Q: The target is bacterial holo-[acyl-carrier-protein] synthase: MFSVGTDIVAISRISEELAERILSEEEKKIYNSFKSVKRKKEFVAGRFAAKEAFIKAYGEKNLDFKKIEFLKDENGKPIPGKKLKKLLNDIELQVSISHEKEYAIAVVIVLRRDEK

The starting binder is a nanobody: QVQLVESGGGLVQAGDSLRLSCAASGRTYINDADGWFRQALGKEREFVAVIMWIFGETYYTDSVKGRFTISRDNAKNTVYLQMNSLKPEDTAVYYCARGRGSSIRPELLEGEVDYWGQGTQVTVSS

The predicted pose of the binder on its target:
């Protein structure tokens, strides 16, 4: 059985304080690699949207945002980081993030394997 | 579970100030939105103010903007509503509310509230 979550975030609401509140140590490394404030805001907005989308798909409202970690593969595609993989255990996850000037959107699909 | 307990309501005269408190017990989360709603006799409950810790933002309904201030003391797990320049139309039962903050809307909608306080009466005489 799979569940889907989506979220859309206004990039204008992104601040350095929000980044500190929600990003893991590994996500901060990616954040700090960007030179422009615009790219930093886009990154944080995308990760916030992905974390919210995950919560909606996963169904657990009381998760630490820093544990819902999304890193990048070699092509820049968002992938679950080790903190999120630890939470997922035997649950599979797909994530996609897109942004346009004012907004970032994320979709998360969670597949729970039914063992019955 | 979270419990919300309001205090500070009462009877005051127009132009007076009053400070409401909402003590929360139980677990708190980074994306909690804490707010106040009010319900006047014979009317629907309406949004008054919200503070969203994750965004570091406050938002107010138009009729109270500039007169009311919402704040939070994280150490006491307590949310305050400072109400200045009170008017008879501010007379209502005031409810503390906690829900999850919106990613795109600045206000807290009633359907998004997970926990309600019992309400405290505020009466403003002319």
């Amino acid at each position: 059985m799979f569940s889907v979550g989506t979220d859309i975030v206004a990039i204008s609401r992104i601040s350095e304080e929000l980044a500190e509140r929600i990003l893991s140590e590994e996500e901060k490394k990616i954040y700090n690699s960007f030179k422009s404030v615009k790219r930093k805001k886009e990154f944080v907005a995308g990760r916030f949207a992905a974390k919210e989308a995950f919560i909606k798909a996963y169904g657990e409202k009381n998760l630490d945002f820093k544990k819902i970690e999304f890193l990048k593969d070699e092509n820049g595609k968002p992938i679950p980081g080790k903190k999120l993989k630890k939470l997922l255990n035997d649950i599979e996850l797909q994530v996609s993030i897109s942004h346009e000037k004012e907004y970032a959107i994320a979709v998360v699909i969670v597949l729970r394997r039914d063992e019955k | 579970q979270v419990q919300l307990v309001e205090s500070g309501g009462g009877l005051v005269q127009a132009g007076d100030s009053l400070r409401l408190s909402c003590a929360a017990s139980g677990r708190t989360y980074i994306n909690d939105a804490d707010g106040w709603f009010r319900q006047a006799l014979g009317k629907e409950r309406e949004f008054v103010a919200v503070i969203m810790w994750i965004f570091g933002e406050t938002y107010y309904t138009d009729s109270v903007k500039g007169r009311f201030t919402i704040s939070r003391d994280n150490a006491k797990n307590t949310v305050y509503l400072q109400m200045n320049s009170l008017k008879p139309e501010d007379t209502a039962v005031y409810y503390c509310a906690r829900g999850r903050g919106s990613s795109i809307r600045p206000e807290l909608l009633e359907g998004e509230v997970d926990y309600w306080g019992q309400g405290t009466q505020v009466t403003v005489s002319s």

How does it sit on the target?

A: It has no reliable predicted placement. Every structure and binding outcome here is computed, and none is measured. Numbering is sequential along each chain, with no antibody scheme, and residues are the binder's unless marked as the target's.

Q: True or false: I30→L in CDR1 with Y replacing W in CDR2, W53→Y, changes binding very little.

A: False; predicted binding improves. A pose emerges, with L30 against target R21 and a backbone hydrogen bond linking Y53 to that arginine. Either mutation could be responsible. This mutant becomes the template, the best design so far, on which new mutations are made.

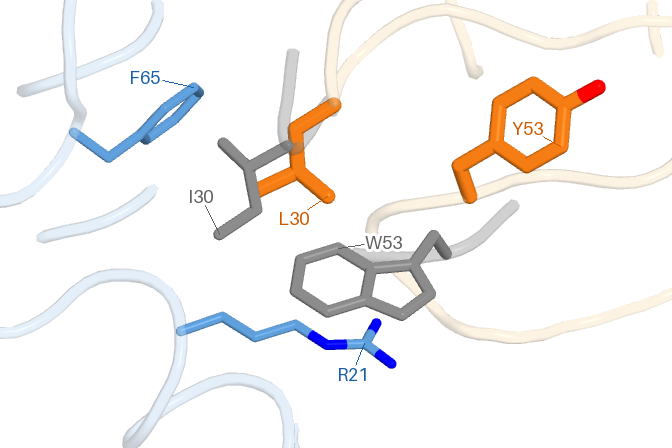
I30→L and W53→Y near target R21 and F65, with old side chains gray, new ones orange and target residues blue. Throughout, dashed lines are the polar contacts of just the one model drawn; the discussion ignores those that don't recur across predictions.

Q: Up, down or flat: how does Y29→L with F55→R affect binding?

A: Sharply down in the prediction, with no dependable pose, so the template stays. Y29 lay against target N62, and F55 among target V9, R13, L18 and F48. Arginine probably suits that greasy, positively edged patch poorly.

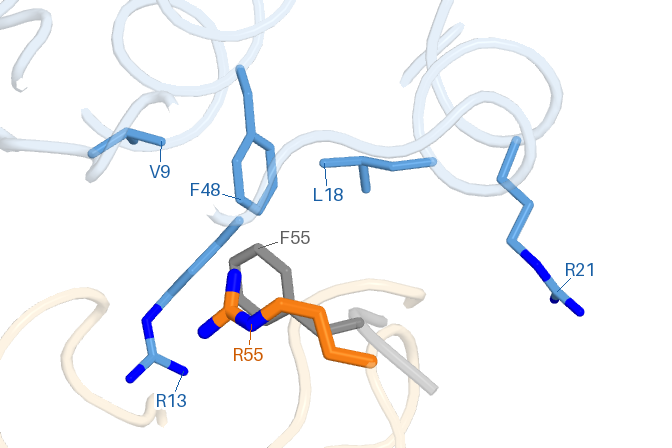
F55→R with target V9, R13, L18, R21 and F48.

Q: Would G56→Q in CDR2 with S103→N in CDR3 tighten or loosen the grip?

A: Tighten it, as modelled. G56 only grazed target R21, whereas Q56 lies against it and hydrogen-bonds to it. N103 keeps serine's hydrogen bond to target D7 and contact with V9, adding packing against target F48 and a backbone-to-backbone bond with A10. Both amides seem to supply useful reach.

Elsewhere, Y29 meets target K61 and N31 bonds to target E52, while Y53's backbone bond and D114's salt bridge to target K61 disappear. Both mutations join the template.

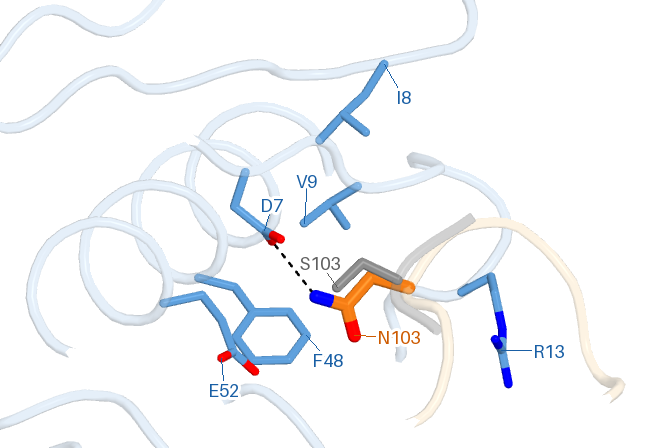
S103→N with target D7, I8, V9, R13, F48 and E52.

Q: With F55→M and S102→D, does the binder hold on as well as before?

A: No, it is predicted to hold far less well, and cannot be placed reliably. Methionine lacks the ring that met target R13, L18 and F48. S102 had a backbone hydrogen bond to target R13, so an added negative charge need not help there. Neither mutation is kept.

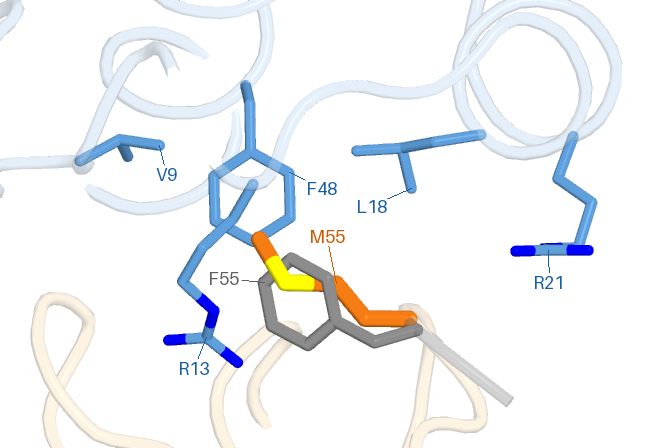
F55→M with target V9, R13, L18, R21 and F48.

Q: True or false: Y29→A, N31→K, I104→R and P106→I together make little difference.

A: False; predicted binding deteriorates badly and the pose becomes uncertain. N31 bonded to target E52 and touched F65, Y29 rested on target K61 and N62, and I104 on target I8. P106 hardly reached the target. With so much disturbed, no single cause stands out, and the template stays.

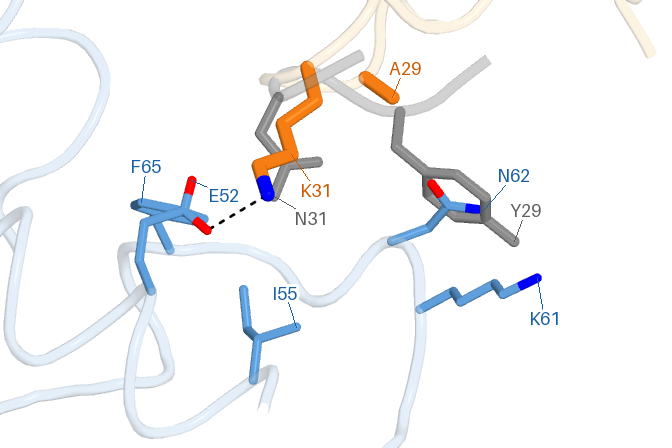
N31→K and Y29→A with target E52, I55, K61, N62 and F65.

Q: Up, down or flat for N31→G, F55→Y, Q56→Y and R100→F?

A: Far down, by prediction, with no settled pose, so all are dropped. R100 sat near like charges on target K56 and K61, but also formed a salt bridge with target E52. Removing it along with N31 may leave that acid unpartnered, while the tyrosines may crowd the CDR2 contacts.

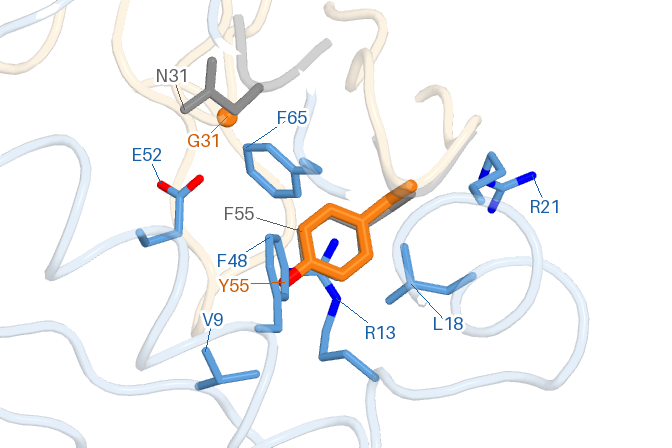
F55→Y and N31→G with target V9, R13, L18, R21, F48, E52 and F65.

Q: Would I54→Y with I104→G tighten or loosen the grip?

A: Loosen it, in the model. Y54 retains isoleucine's contacts with target L18, I22, F48 and F65 and its backbone bond to R21, but G104 lets go of target I8. D114 regains its salt bridge, while Y29 leaves target K61 and the hydrogen bonds of N31 and Q56 vanish. Extra bulk or a floppier CDR3 could shift the fit. The template is unchanged.

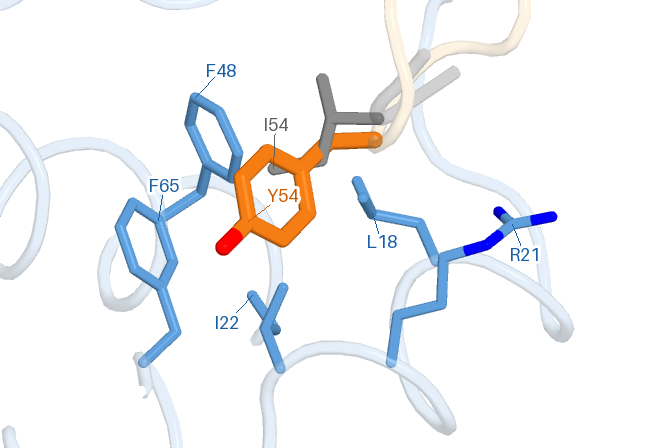
I54→Y with target L18, R21, I22, F48 and F65.

Q: Does the mutant with I104→Y and D114→W still hold on as well?

A: No, its predicted hold is much weaker, with no clear placement. I104 lay against target I8, and D114 just brushed target K61. Large rings may not fit at one or both sites, and neither is kept.

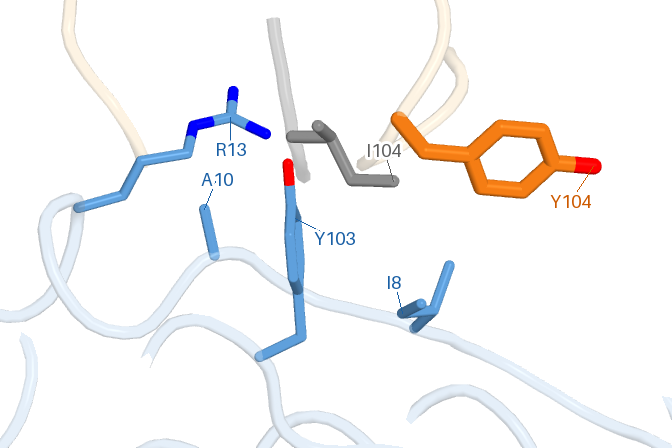
I104→Y with target I8, A10, R13 and Y103.

Q: True or false: Y29→V with I104→L leaves binding much the same.

A: False; computed binding deteriorates greatly, so the template stands. L104 actually touches more, adding target V9 and Y103 to I8, and N103 gains a backbone bond to target R13. But V29 loses target N62 and scarcely reaches K61, while N31 and I54 both leave target F65. Those losses may outweigh the gains.

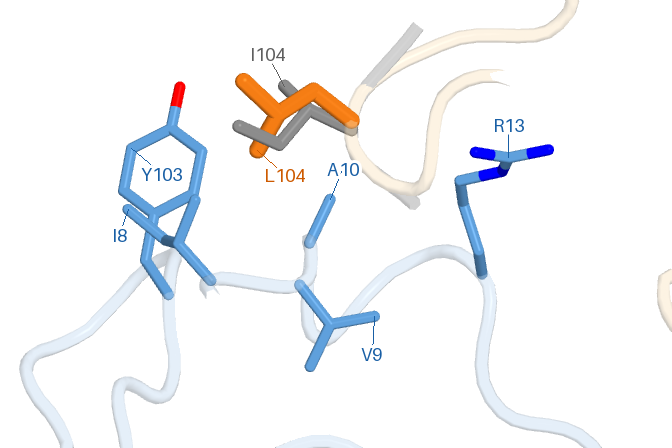
I104→L with target I8, V9, A10, R13 and Y103.

Q: Does Y29→L with F55→V send binding up, send it down or leave it flat?

A: Steeply down, as predicted, with no trustworthy pose. Valine is hydrophobic but probably too short to span target R13, L18 and F48 as F55 does. Y29's ring also goes from beside target K61 and N62, so the blame is uncertain. Both mutations are dropped.

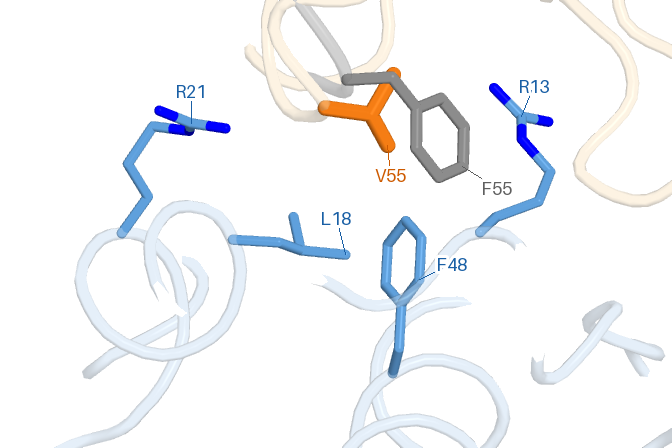
F55→V with target R13, L18, R21 and F48.

Q: Would M52→A, I54→T, F55→L and I104→N make the grip tighter or looser?

A: Much looser in the prediction, and the pose is unresolved. M52 only skimmed target R13, but I54 and F55 covered the patch around target L18 and F48, and I104 met target I8. Smaller or more polar replacements plausibly cover these greasy surfaces poorly. The template stays.

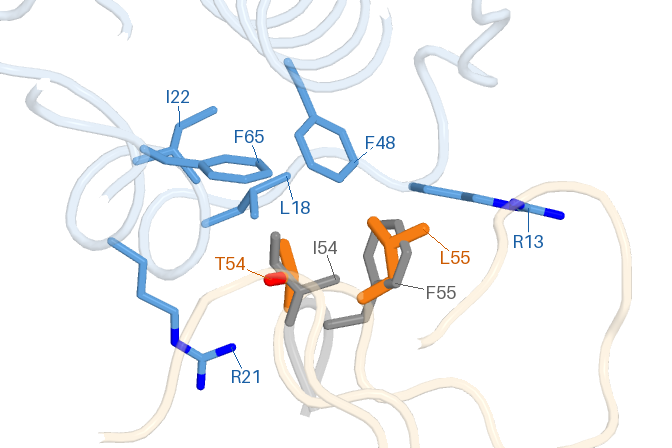
I54→T and F55→L with target R13, L18, R21, I22, F48 and F65.

Q: Is the hold as good with Y29→W, I54→T, F55→G and N103→P?

A: No, it is expected to be far weaker, with no reliable pose. Besides enlarging the ring by target K61 and stripping hydrophobic bulk from CDR2, this mutant loses N103's bond to target D7. Proline also lacks a backbone NH, which may disrupt pairing with target A10. Nothing carries forward.

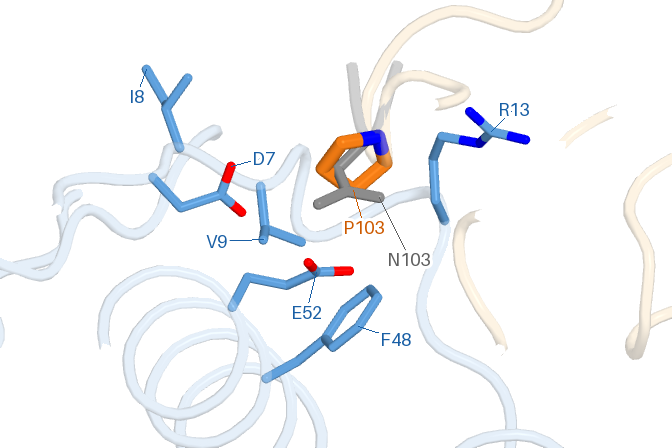
N103→P, laid onto the earlier design's pose, with target D7, I8, V9, R13, F48 and E52.

Q: True or false: T58→N with G111→E changes binding very little.

A: False; predicted binding improves, and both enter the template. Neither position touches the target steadily before or after, so the contacts do not explain the gain.

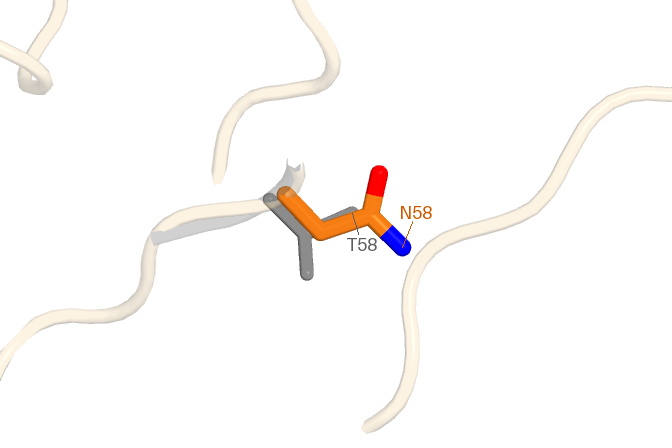
T58→N, with no target residue close enough to draw.

Q: Up, down or flat for Y29→L, Q56→S, S102→K and I104→S?

A: Up, by prediction, making this the template. L29 still rests on target K61 and N62, S56 still hydrogen-bonds to target R21, and K102 keeps the backbone bond to target R13. S104 retains contact with target I8 and Y103 and adds a backbone-to-backbone bond with I8.

I54 leaves target L18, but Y53 and N103 gain backbone bonds to target R21 and R13, respectively. Better backbone pairing may explain the gain, though no mutation is isolated. Tolerance of L29 here also suggests that losing F55 drove the earlier Y29→L results.

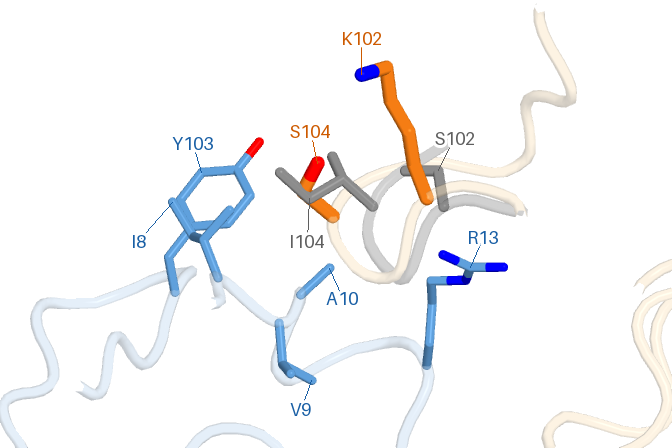
I104→S and S102→K with target I8, V9, A10, R13 and Y103.

Q: Would N31→R, F55→E, S56→K and P106→D tighten or loosen the grip?

A: Loosen it greatly, as modelled, leaving no firm pose. Glutamate puts charge where F55 met target L18 and F48, and lysine may repel target R21, serine's former partner. Arginine could complement target E52 but may be too long for N31's place. P106 had little contact to lose. The template stays.

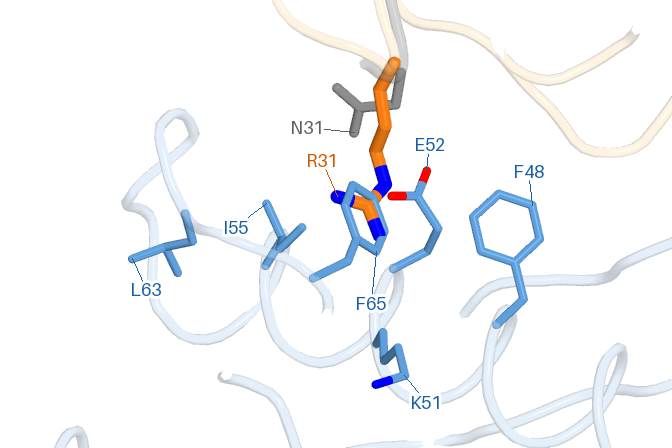
N31→R, laid onto the earlier design's pose, with target F48, K51, E52, I55, L63 and F65.

Q: Does the binder hold on as well with I54→V and E57→M?

A: No, its computed hold is far weaker. V54 keeps target F48 and the backbone bond to R21, and picks up L18, but loses target I22 and F65. M57 gives up the salt bridge to target R13. Shorter reach, lost charge pairing or both could matter, and neither mutation is kept.

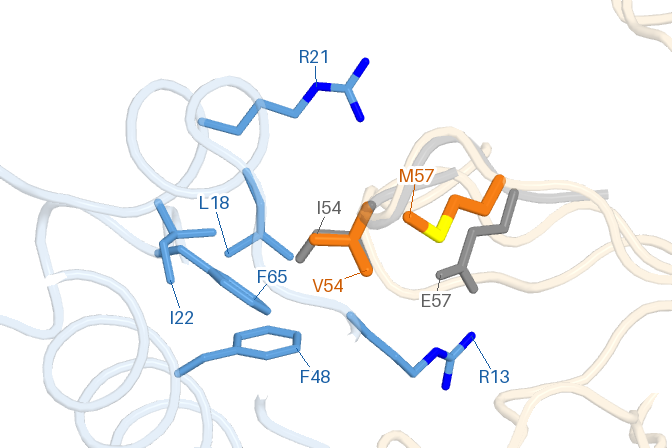
I54→V and E57→M with target R13, L18, R21, I22, F48 and F65.

Q: True or false: L30→T with N31→H has little effect on binding.

A: False; predicted binding deteriorates sharply. L30 lay against target R21 and F65, whereas T30 merely grazes R21. H31 loses the bond to target E52 and contact with F65, only brushing target K61 and N62. L29 leaves target K61, and I54 trades target I22 for L18. CDR1 seems to lose its seating, and the template stands.

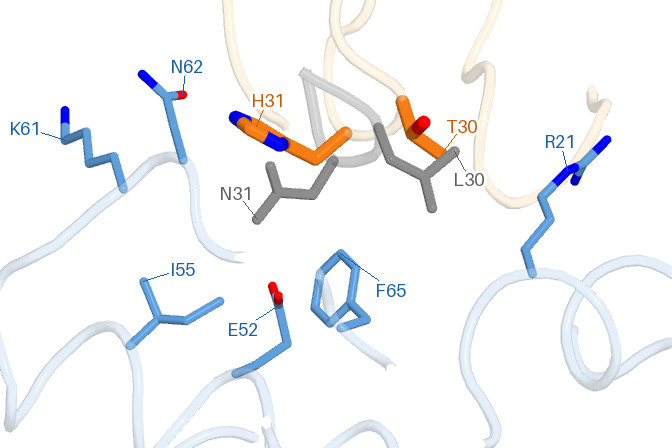
N31→H and L30→T with target R21, E52, I55, K61, N62 and F65.

Q: Up, down or flat for K102→W, N103→E, S104→W and R105→W?

A: Far down in the prediction, without a credible pose, so none is kept. This stretch made backbone bonds to target I8, A10 and R13, which bulky tryptophans may obstruct. N103 also hydrogen-bonded to target D7 and E52, acids likely to repel glutamate.

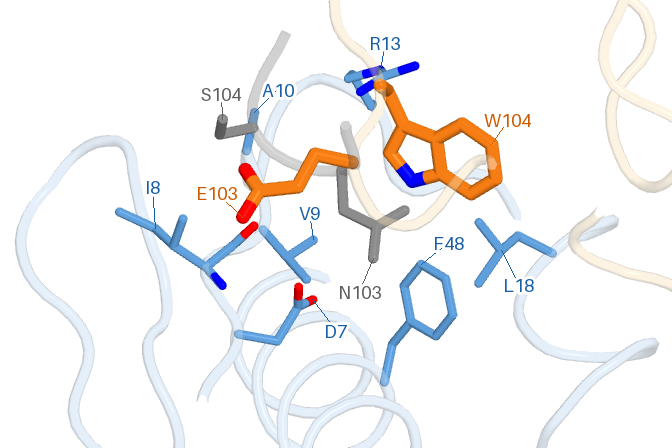
N103→E and S104→W, laid onto the earlier design's pose, with target D7, I8, V9, A10, R13, L18 and F48.

Q: Which design comes out best overall?

A: The one carrying Y29→L, I30→L, W53→Y, G56→S, T58→N, S102→K, S103→N, I104→S and G111→E. It is predicted to bind far better than the start, with moderate confidence in its interface.

Its sequence is: QVQLVESGGGLVQAGDSLRLSCAASGRTLLNDADGWFRQALGKEREFVAVIMYIFSENYYTDSVKGRFTISRDNAKNTVYLQMNSLKPEDTAVYYCARGRGKNSRPELLEEEVDYWGQGTQVTVSS

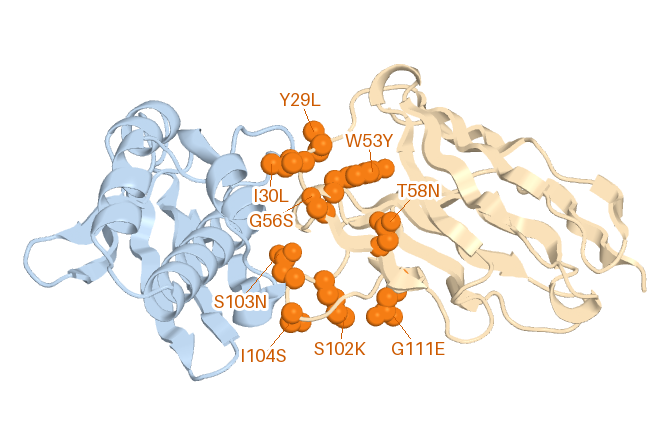
The whole final complex, with the target pale blue, the binder pale orange and side chains that differ from the start as orange spheres.

Q: What does this target want from a binder?

A: The predictions favor a hydrophobic center, with I54 against target I22, F48 and F65, F55 against target R13, L18 and F48, and L30 alongside on target R21 and F65. Leucine or tyrosine at 29 covers target K61 and N62.

Around that, they favor matched polar partners: N31 and R100 for target E52, E57 for target R13, serine or glutamine at 56 for target R21, and N103 for target D7 and E52. Compact residues at 103 and 104 appear to let CDR3 pair with the target strand at I8 and A10.

They disfavor shortened or polar side chains in the center, acids facing target acids, and large rings at 104. Every mutant replacing F55 loses its predicted pose. Because the mutations always come in groups, these preferences for individual positions remain inferences.